The chemical problem at this site was how to cover a greasy, largely helical surface while accommodating the charges around its edge. The target was a subunit of the EKC/KEOPS complex from Mucoromycota, and the binder was a 68-residue minibinder. The effects described here were evaluated at the interfaces of computationally predicted structures, and neither structures nor outcomes were measured.

Target sequence: MDKTITLEIPLPNERLATIAARVIEVDKELKADQVKRTIAAEGNILKVRFDCYTTKMLRVSVNSFLEYLTMVTRTMEAFQ

Starting binder: EDVFEVFSKMKEKMKKLIKGGNVTEEDVFEMMKEMKEEYSDSVPSDVLLEVFLIFLKYFRRYLRRRRQ

Here is the predicted structure of the unmutated complex.
Amino acid sequence: MDKTITLEIPLPNERLATIAARVIEVDKELKADQVKRTIAAEGNILKVRFDCYTTKMLRVSVNSFLEYLTMVTRTMEAFQ
Amino acid sequence: EDVFEVFSKMKEKMKKLIKGGNVTEEDVFEMMKEMKEEYSDSVPSDVLLEVFLIFLKYFRRYLRRRRQ
Repeated sequence: MDKTITLEIPLPNERLATIAARVIEVDKELKADQVKRTIAAEGNILKVRFDCYTTKMLRVSVNSFLEYLTMVTRTMEAFQ
Repeated sequence: EDVFEVFSKMKEKMKKLIKGGNVTEEDVFEMMKEMKEEYSDSVPSDVLLEVFLIFLKYFRRYLRRRRQ
């Protein structure tokens, strides 16, 4: 897999970044033989890396993640 | 156990919303507010948040199917 992108997303605090990483880490809907996703919380930063075989798979995976992330951050606002 | 109960309740509420047709993001966020108020005294805040985030993954799948 030679198509790679890394995202660093600042979240409101370390606790929320840890929760997001844990929930996303358990994502069983990824096709691991086509897309590799690595996720970790470092402080308040959510670090996500995608490794794919094609640029199209990379674009689809990142766009899907960002769409989900938008809903995640809105939900987190309700718990502040 | 409490996680399982919240999941089951959210699935039930989502089924009712889908039966009514045309579920939006606003409908889901309103449902989450109601669930938060209902369970806030019996379920830790972090647990509830995790359940809601997992549920959002399923709702996102529903939105994609409807757009097709």

At the outset, the binder's third helix laid L48, L49, F52, L53 and L56 across a target patch formed by I19, V23, Y68, M71, V72, T75, M76 and F79. Its second helix added F29 alongside. At the rim, binder D46, E50 and E26 formed salt bridges with target R15, R22 and R74, respectively.

The first step, S to A at position 45, was computed to be positive for binding relative to the start. The serine, in the third helix, had only grazed target R15 and F79, whereas alanine settled against F79. A small nonpolar group probably suited the aromatic ring better than a hydroxyl did. Elsewhere, binder I54 reached target V23 and binder R64 paired with target E29. This design became the running best.

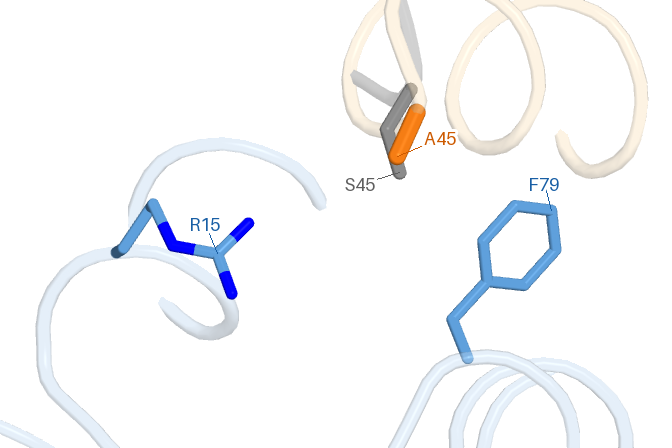
S to A at position 45 near target R15 and F79, with the old side chain gray, the new one orange and target residues blue. In every panel, a dashed line is a polar contact in that particular model; some don't hold up in repeat predictions, and the text doesn't count them.

Per the model, Y to F at position 58 probably enhanced recognition of the target, and it was carried forward. Neither ring made steady target contact from this third-helix position. Binder K57 gained contact with target D27, while binder R60 lost its hydrogen bond to the backbone of target S64. These indirect changes did not clearly explain the gain.

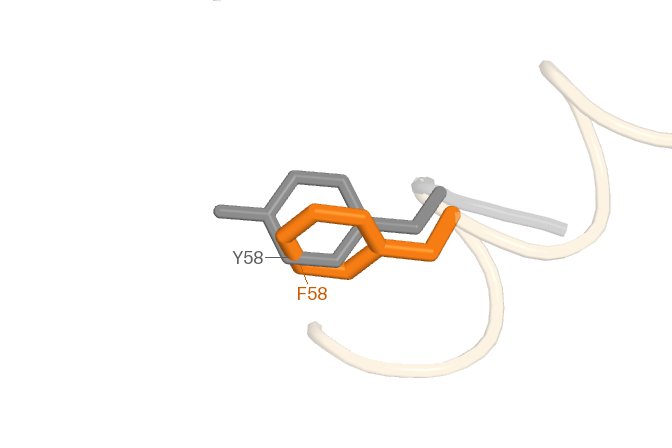
Y to F at position 58, with no target residue close enough to draw.

Predicted binding after D to A at position 2 was about the same, so the running best stood. This first-helix residue had no lasting contact with the target in either form, and its charge appeared to matter little.

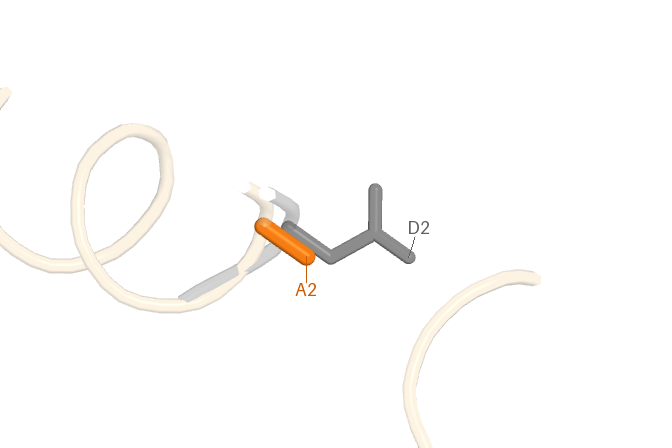
D to A at position 2, with no target residue near enough to show.

Against the running best, L to F at position 53 was computed to be strongly negative for binding and was dropped. Leucine had sat mid-patch against target V23, V72 and T75, with a backbone hydrogen bond to Y68. Phenylalanine reached further, to I19 and M76, but that bond disappeared, as did contacts from binder E50 and I54 to target V23 and from K57 to target D27. The ring probably propped its neighbours away from the surface.

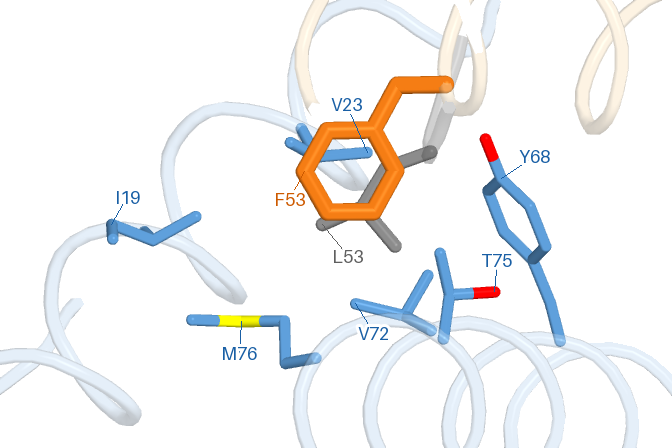
L to F at position 53 among target I19, V23, Y68, V72, T75 and M76.

The model suggested that R to N at position 67 left recognition essentially intact, and the arginine stayed. It had formed a salt bridge with target E67, whereas asparagine made no stable contact. Near the binder's C-terminus, that ion pair may have been too exposed to water to contribute much.

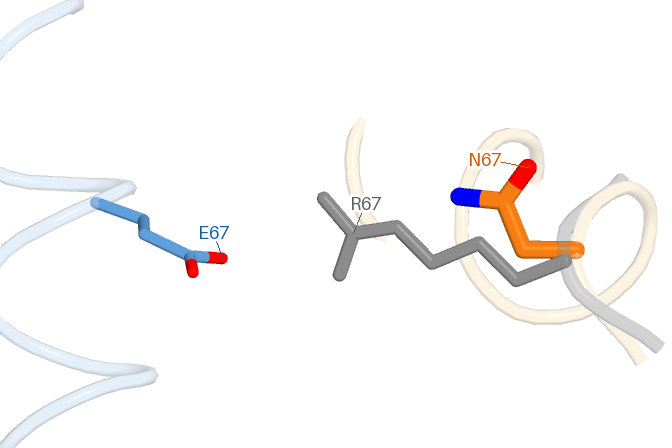
R to N at position 67 beside target E67.

Binding after L to S at position 49 was predicted to be far weaker, and the mutation was discarded. Leucine had rested against target M76 and F79. With serine, the complex could not be placed reliably, so there were no new contacts to interpret. A short polar side chain would plausibly leave that hydrophobic surface poorly covered.

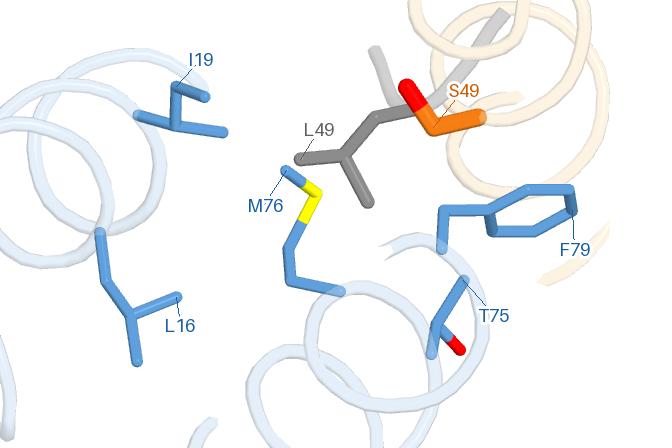
L to S at position 49, shown with target L16, I19, T75, M76 and F79.

A to I at position 45 was computed to be sharply negative for binding, so alanine remained. Alanine had fitted against target F79, but isoleucine yielded no trustworthy arrangement of the complex. Taken with the earlier serine, this suggested a spot that preferred a nonpolar group but had little room for a branched one.

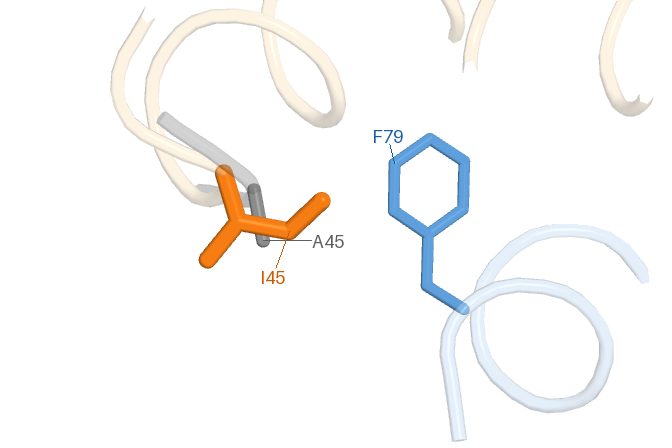
A to I at position 45 next to target F79.

According to the model, E to P at position 50 probably impaired recognition severely, and it was rejected. Glutamate had paired with target R22 and leaned on V23. Proline only brushed I19 and V23, and binder D46 lost its contact with target I19. Proline lacks the backbone NH needed for helical hydrogen bonding, so it may have distorted the helix that carried most of the interface.

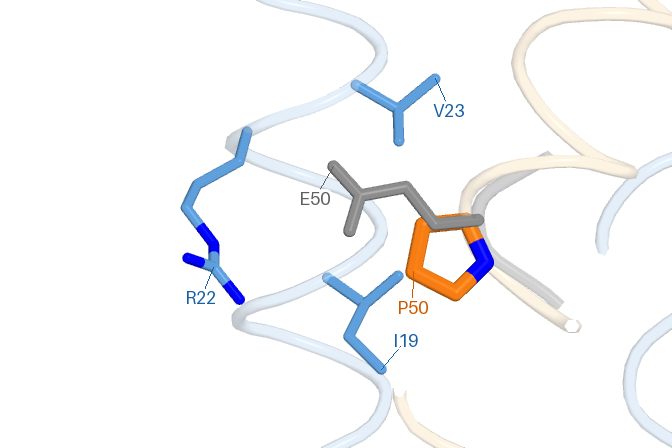
E to P at position 50 near target I19, R22 and V23.

Predicted binding after D to E at position 46 was much weaker, and aspartate was retained. It had lain against target R15 and I19 and formed a salt bridge with R15, which glutamate scarcely reached. Binder E50 also lost target R22 and V23, and L53 lost V23, although L49 and L56 gained contact with target T75 and V72, respectively. With the charge unchanged, the extra methylene seemed to have shifted how the helix sat.

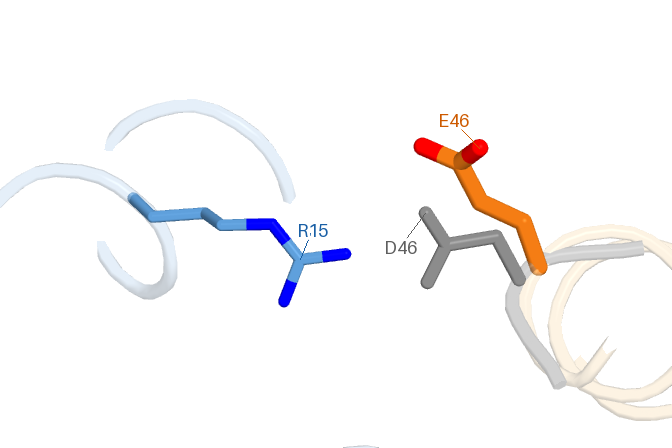
D to E at position 46 beside target R15, with the old binder laid onto the new pose.

Compared with the running best, K to L at position 57 was computed to be positive for binding, and it became the new running best. Lysine had hydrogen-bonded to the backbone of target V23 and lain against D27 and Y68. Leucine kept the D27 and Y68 contacts and exchanged the hydrogen bond for nonpolar contact with V23. Extending the hydrophobic patch apparently outweighed that loss and the loss of binder R60's hydrogen bond to target S64.

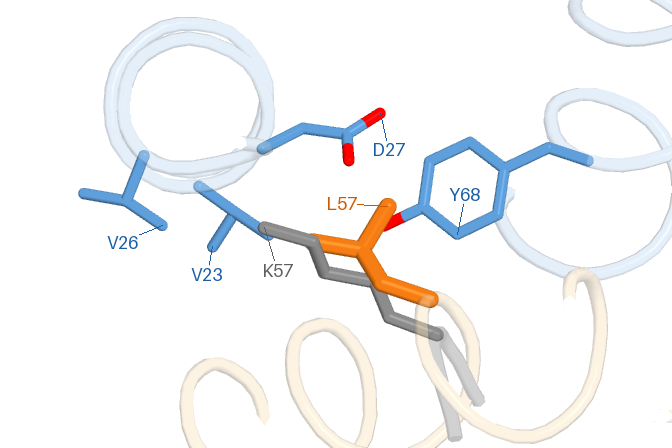
K to L at position 57 with target V23, V26, D27 and Y68.

Per the model, L to F at position 57 probably did great harm to recognition, so leucine stayed. Phenylalanine still met target D27 and Y68 but no longer V23. Binder L56 lost target Y68, and binder E25 lost a salt bridge with target R74, despite some new contacts from L56 and R60. Hydrophobicity alone was apparently insufficient, and the flat ring probably fitted this corner less well than leucine.

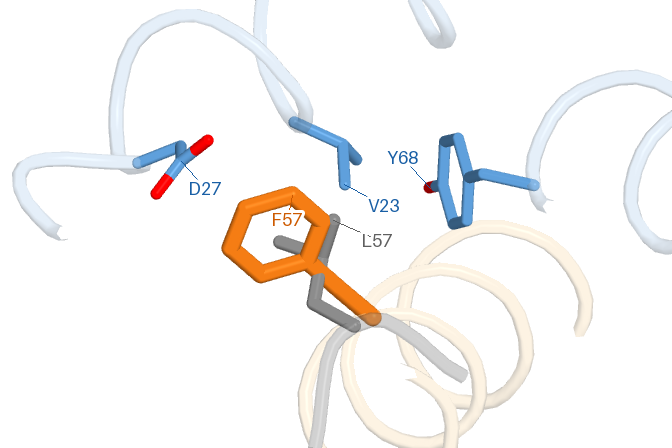
L to F at position 57 with target V23, D27 and Y68.

Binding after K to R at position 33 was predicted to be essentially unchanged, and the mutation was not kept. This second-helix swap preserved the positive charge, and neither side chain engaged the target consistently.

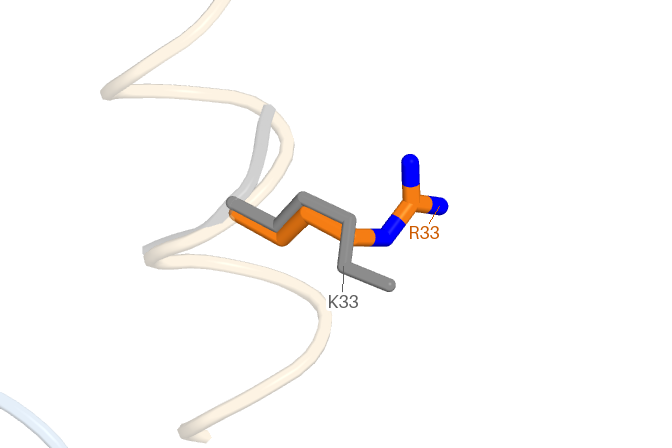
K to R at position 33, with no target residue close enough to appear.

L to W at position 49 was computed to be heavily negative for binding and was set aside. Tryptophan kept the contacts that leucine now made with target I19, M76 and F79, and added T75. However, binder F29, L48 and E50 lost target M71, F79 and V23, respectively. The indole probably wedged the surfaces apart, so this position seemed to tolerate neither a small polar residue nor a very bulky one.

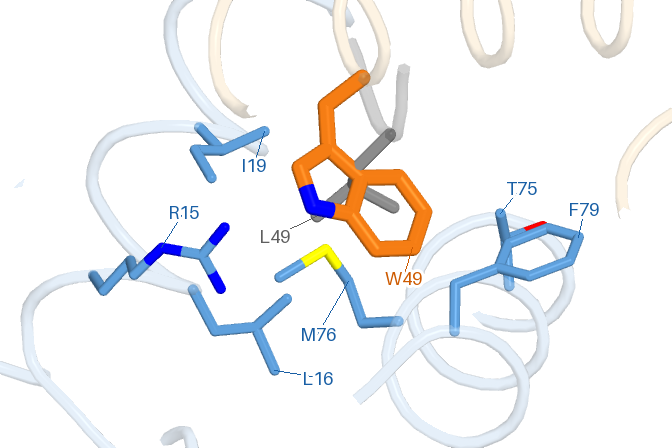
L to W at position 49 amid target R15, L16, I19, T75, M76 and F79.

In the model, E to I at position 50 probably left recognition intact, and the running best did not change. Isoleucine gave up the salt bridge to target R22 and the firm contact with V23, only skimming I19 and V23. The ion pair therefore looked dispensable, which pointed to backbone disruption as the likelier problem with proline.

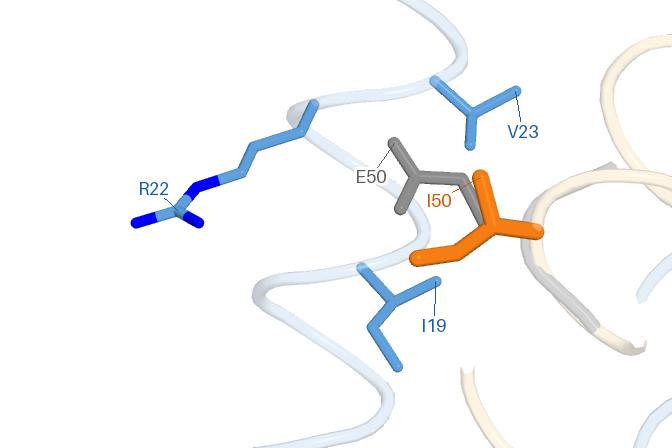
E to I at position 50 near target I19, R22 and V23.

Predicted binding after I to T at position 54 was much the same, and isoleucine was kept. It had rested against target V23, which the smaller, more polar threonine hardly met. This contact was probably peripheral, with binder L53 and L57 also covering that valine.

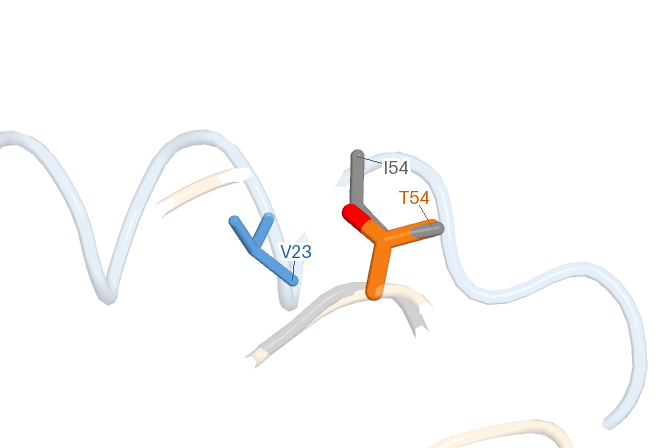
I to T at position 54 beside target V23.

R to N at position 61 was computed to be roughly flat for binding and was not adopted. Arginine had formed salt bridges with target D27 and E29, while asparagine simply lay against E29. Nearby binder R60 and R64 paired with those same acids in the running best, which may have made this charge redundant.

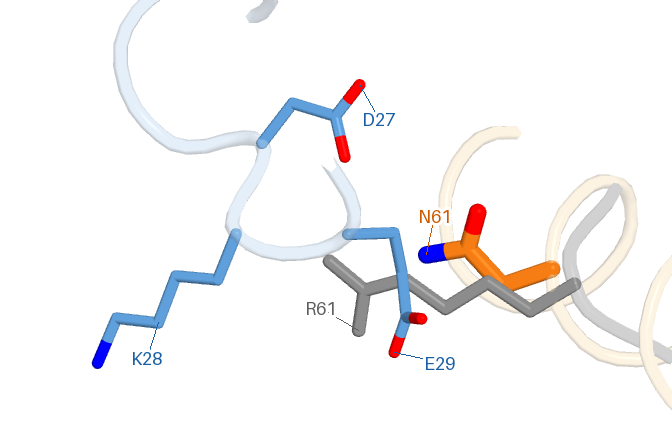
R to N at position 61 with target D27, K28 and E29.

The model indicated that L to I at position 56 probably impaired recognition greatly, and leucine remained. Both isomers contacted target Y68 and M71. Salt bridges from binder E25 to target R74 and from R60 to target D27 disappeared, while R60 gained hydrogen bonds to target S64 and L49 reached target T75. Branching next to the backbone may have nudged the helix, but the contacts did not fully explain so large a penalty.

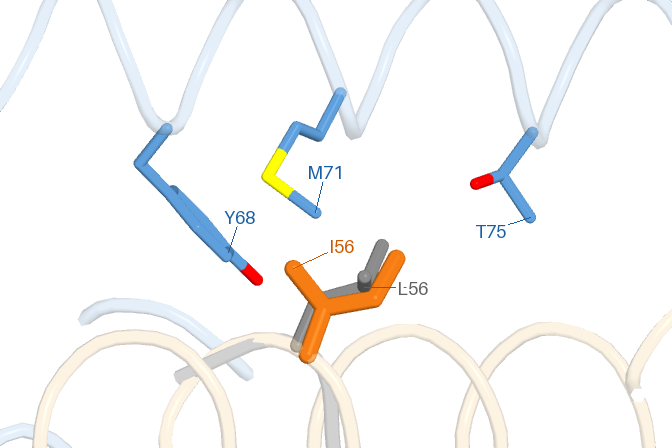
L to I at position 56 against target Y68, M71 and T75.

Binding after L to T at position 53 was predicted to be far weaker, and the mutation was rejected. Threonine kept target V23, V72 and the backbone hydrogen bond to Y68, but lost T75. Binder E25, E50 and L56 lost target R74, V23 and Y68, respectively, though other contacts formed. Threonine was probably too short and polar for a space where phenylalanine had seemed too large.

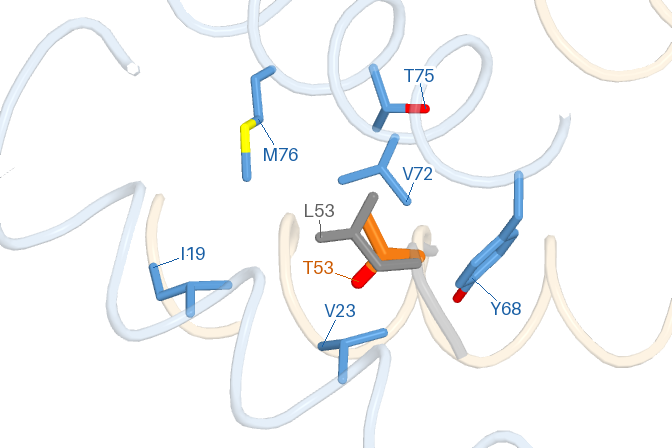
L to T at position 53 among target I19, V23, Y68, V72, T75 and M76.

The best design overall carried S to A at position 45, Y to F at position 58 and K to L at position 57. It was predicted to bind far better than the start, with a confidently modelled interface.

Final binder: EDVFEVFSKMKEKMKKLIKGGNVTEEDVFEMMKEMKEEYSDSVPADVLLEVFLIFLLFFRRYLRRRRQ

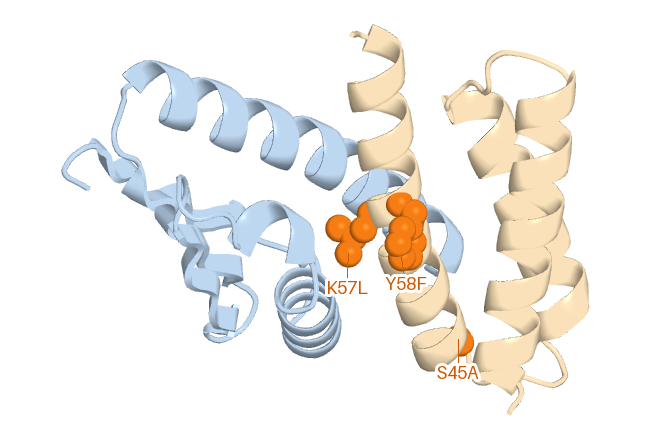
The whole final complex, with the target pale blue, the binder pale orange and side chains that differ from the start as orange spheres.

For this target, the predictions favored a closely fitted hydrophobic stripe along an unbroken helix. Leucine was preferred at binder position 49 against target I19, M76 and F79, at 53 against V23, V72 and T75, at 56 against Y68 and M71, and at 57 against V23 and Y68. Binder F29, L48 and F52 completed that surface but were never varied. Position 45 did best with a small nonpolar side chain beside target F79, and position 46 with the short reach of aspartate toward target R15. Phenylalanine was favored over tyrosine at 58, for unclear reasons.

The salt bridges from binder positions 50, 61 and 67 appeared individually expendable, and positions 2, 33 and 54 tolerated the mutations tried. The predictions argued against aromatic bulk at 49, 53 and 57, small polar residues at 49 and 53, isoleucine at 45 and 56, a longer acid at 46 and proline at 50.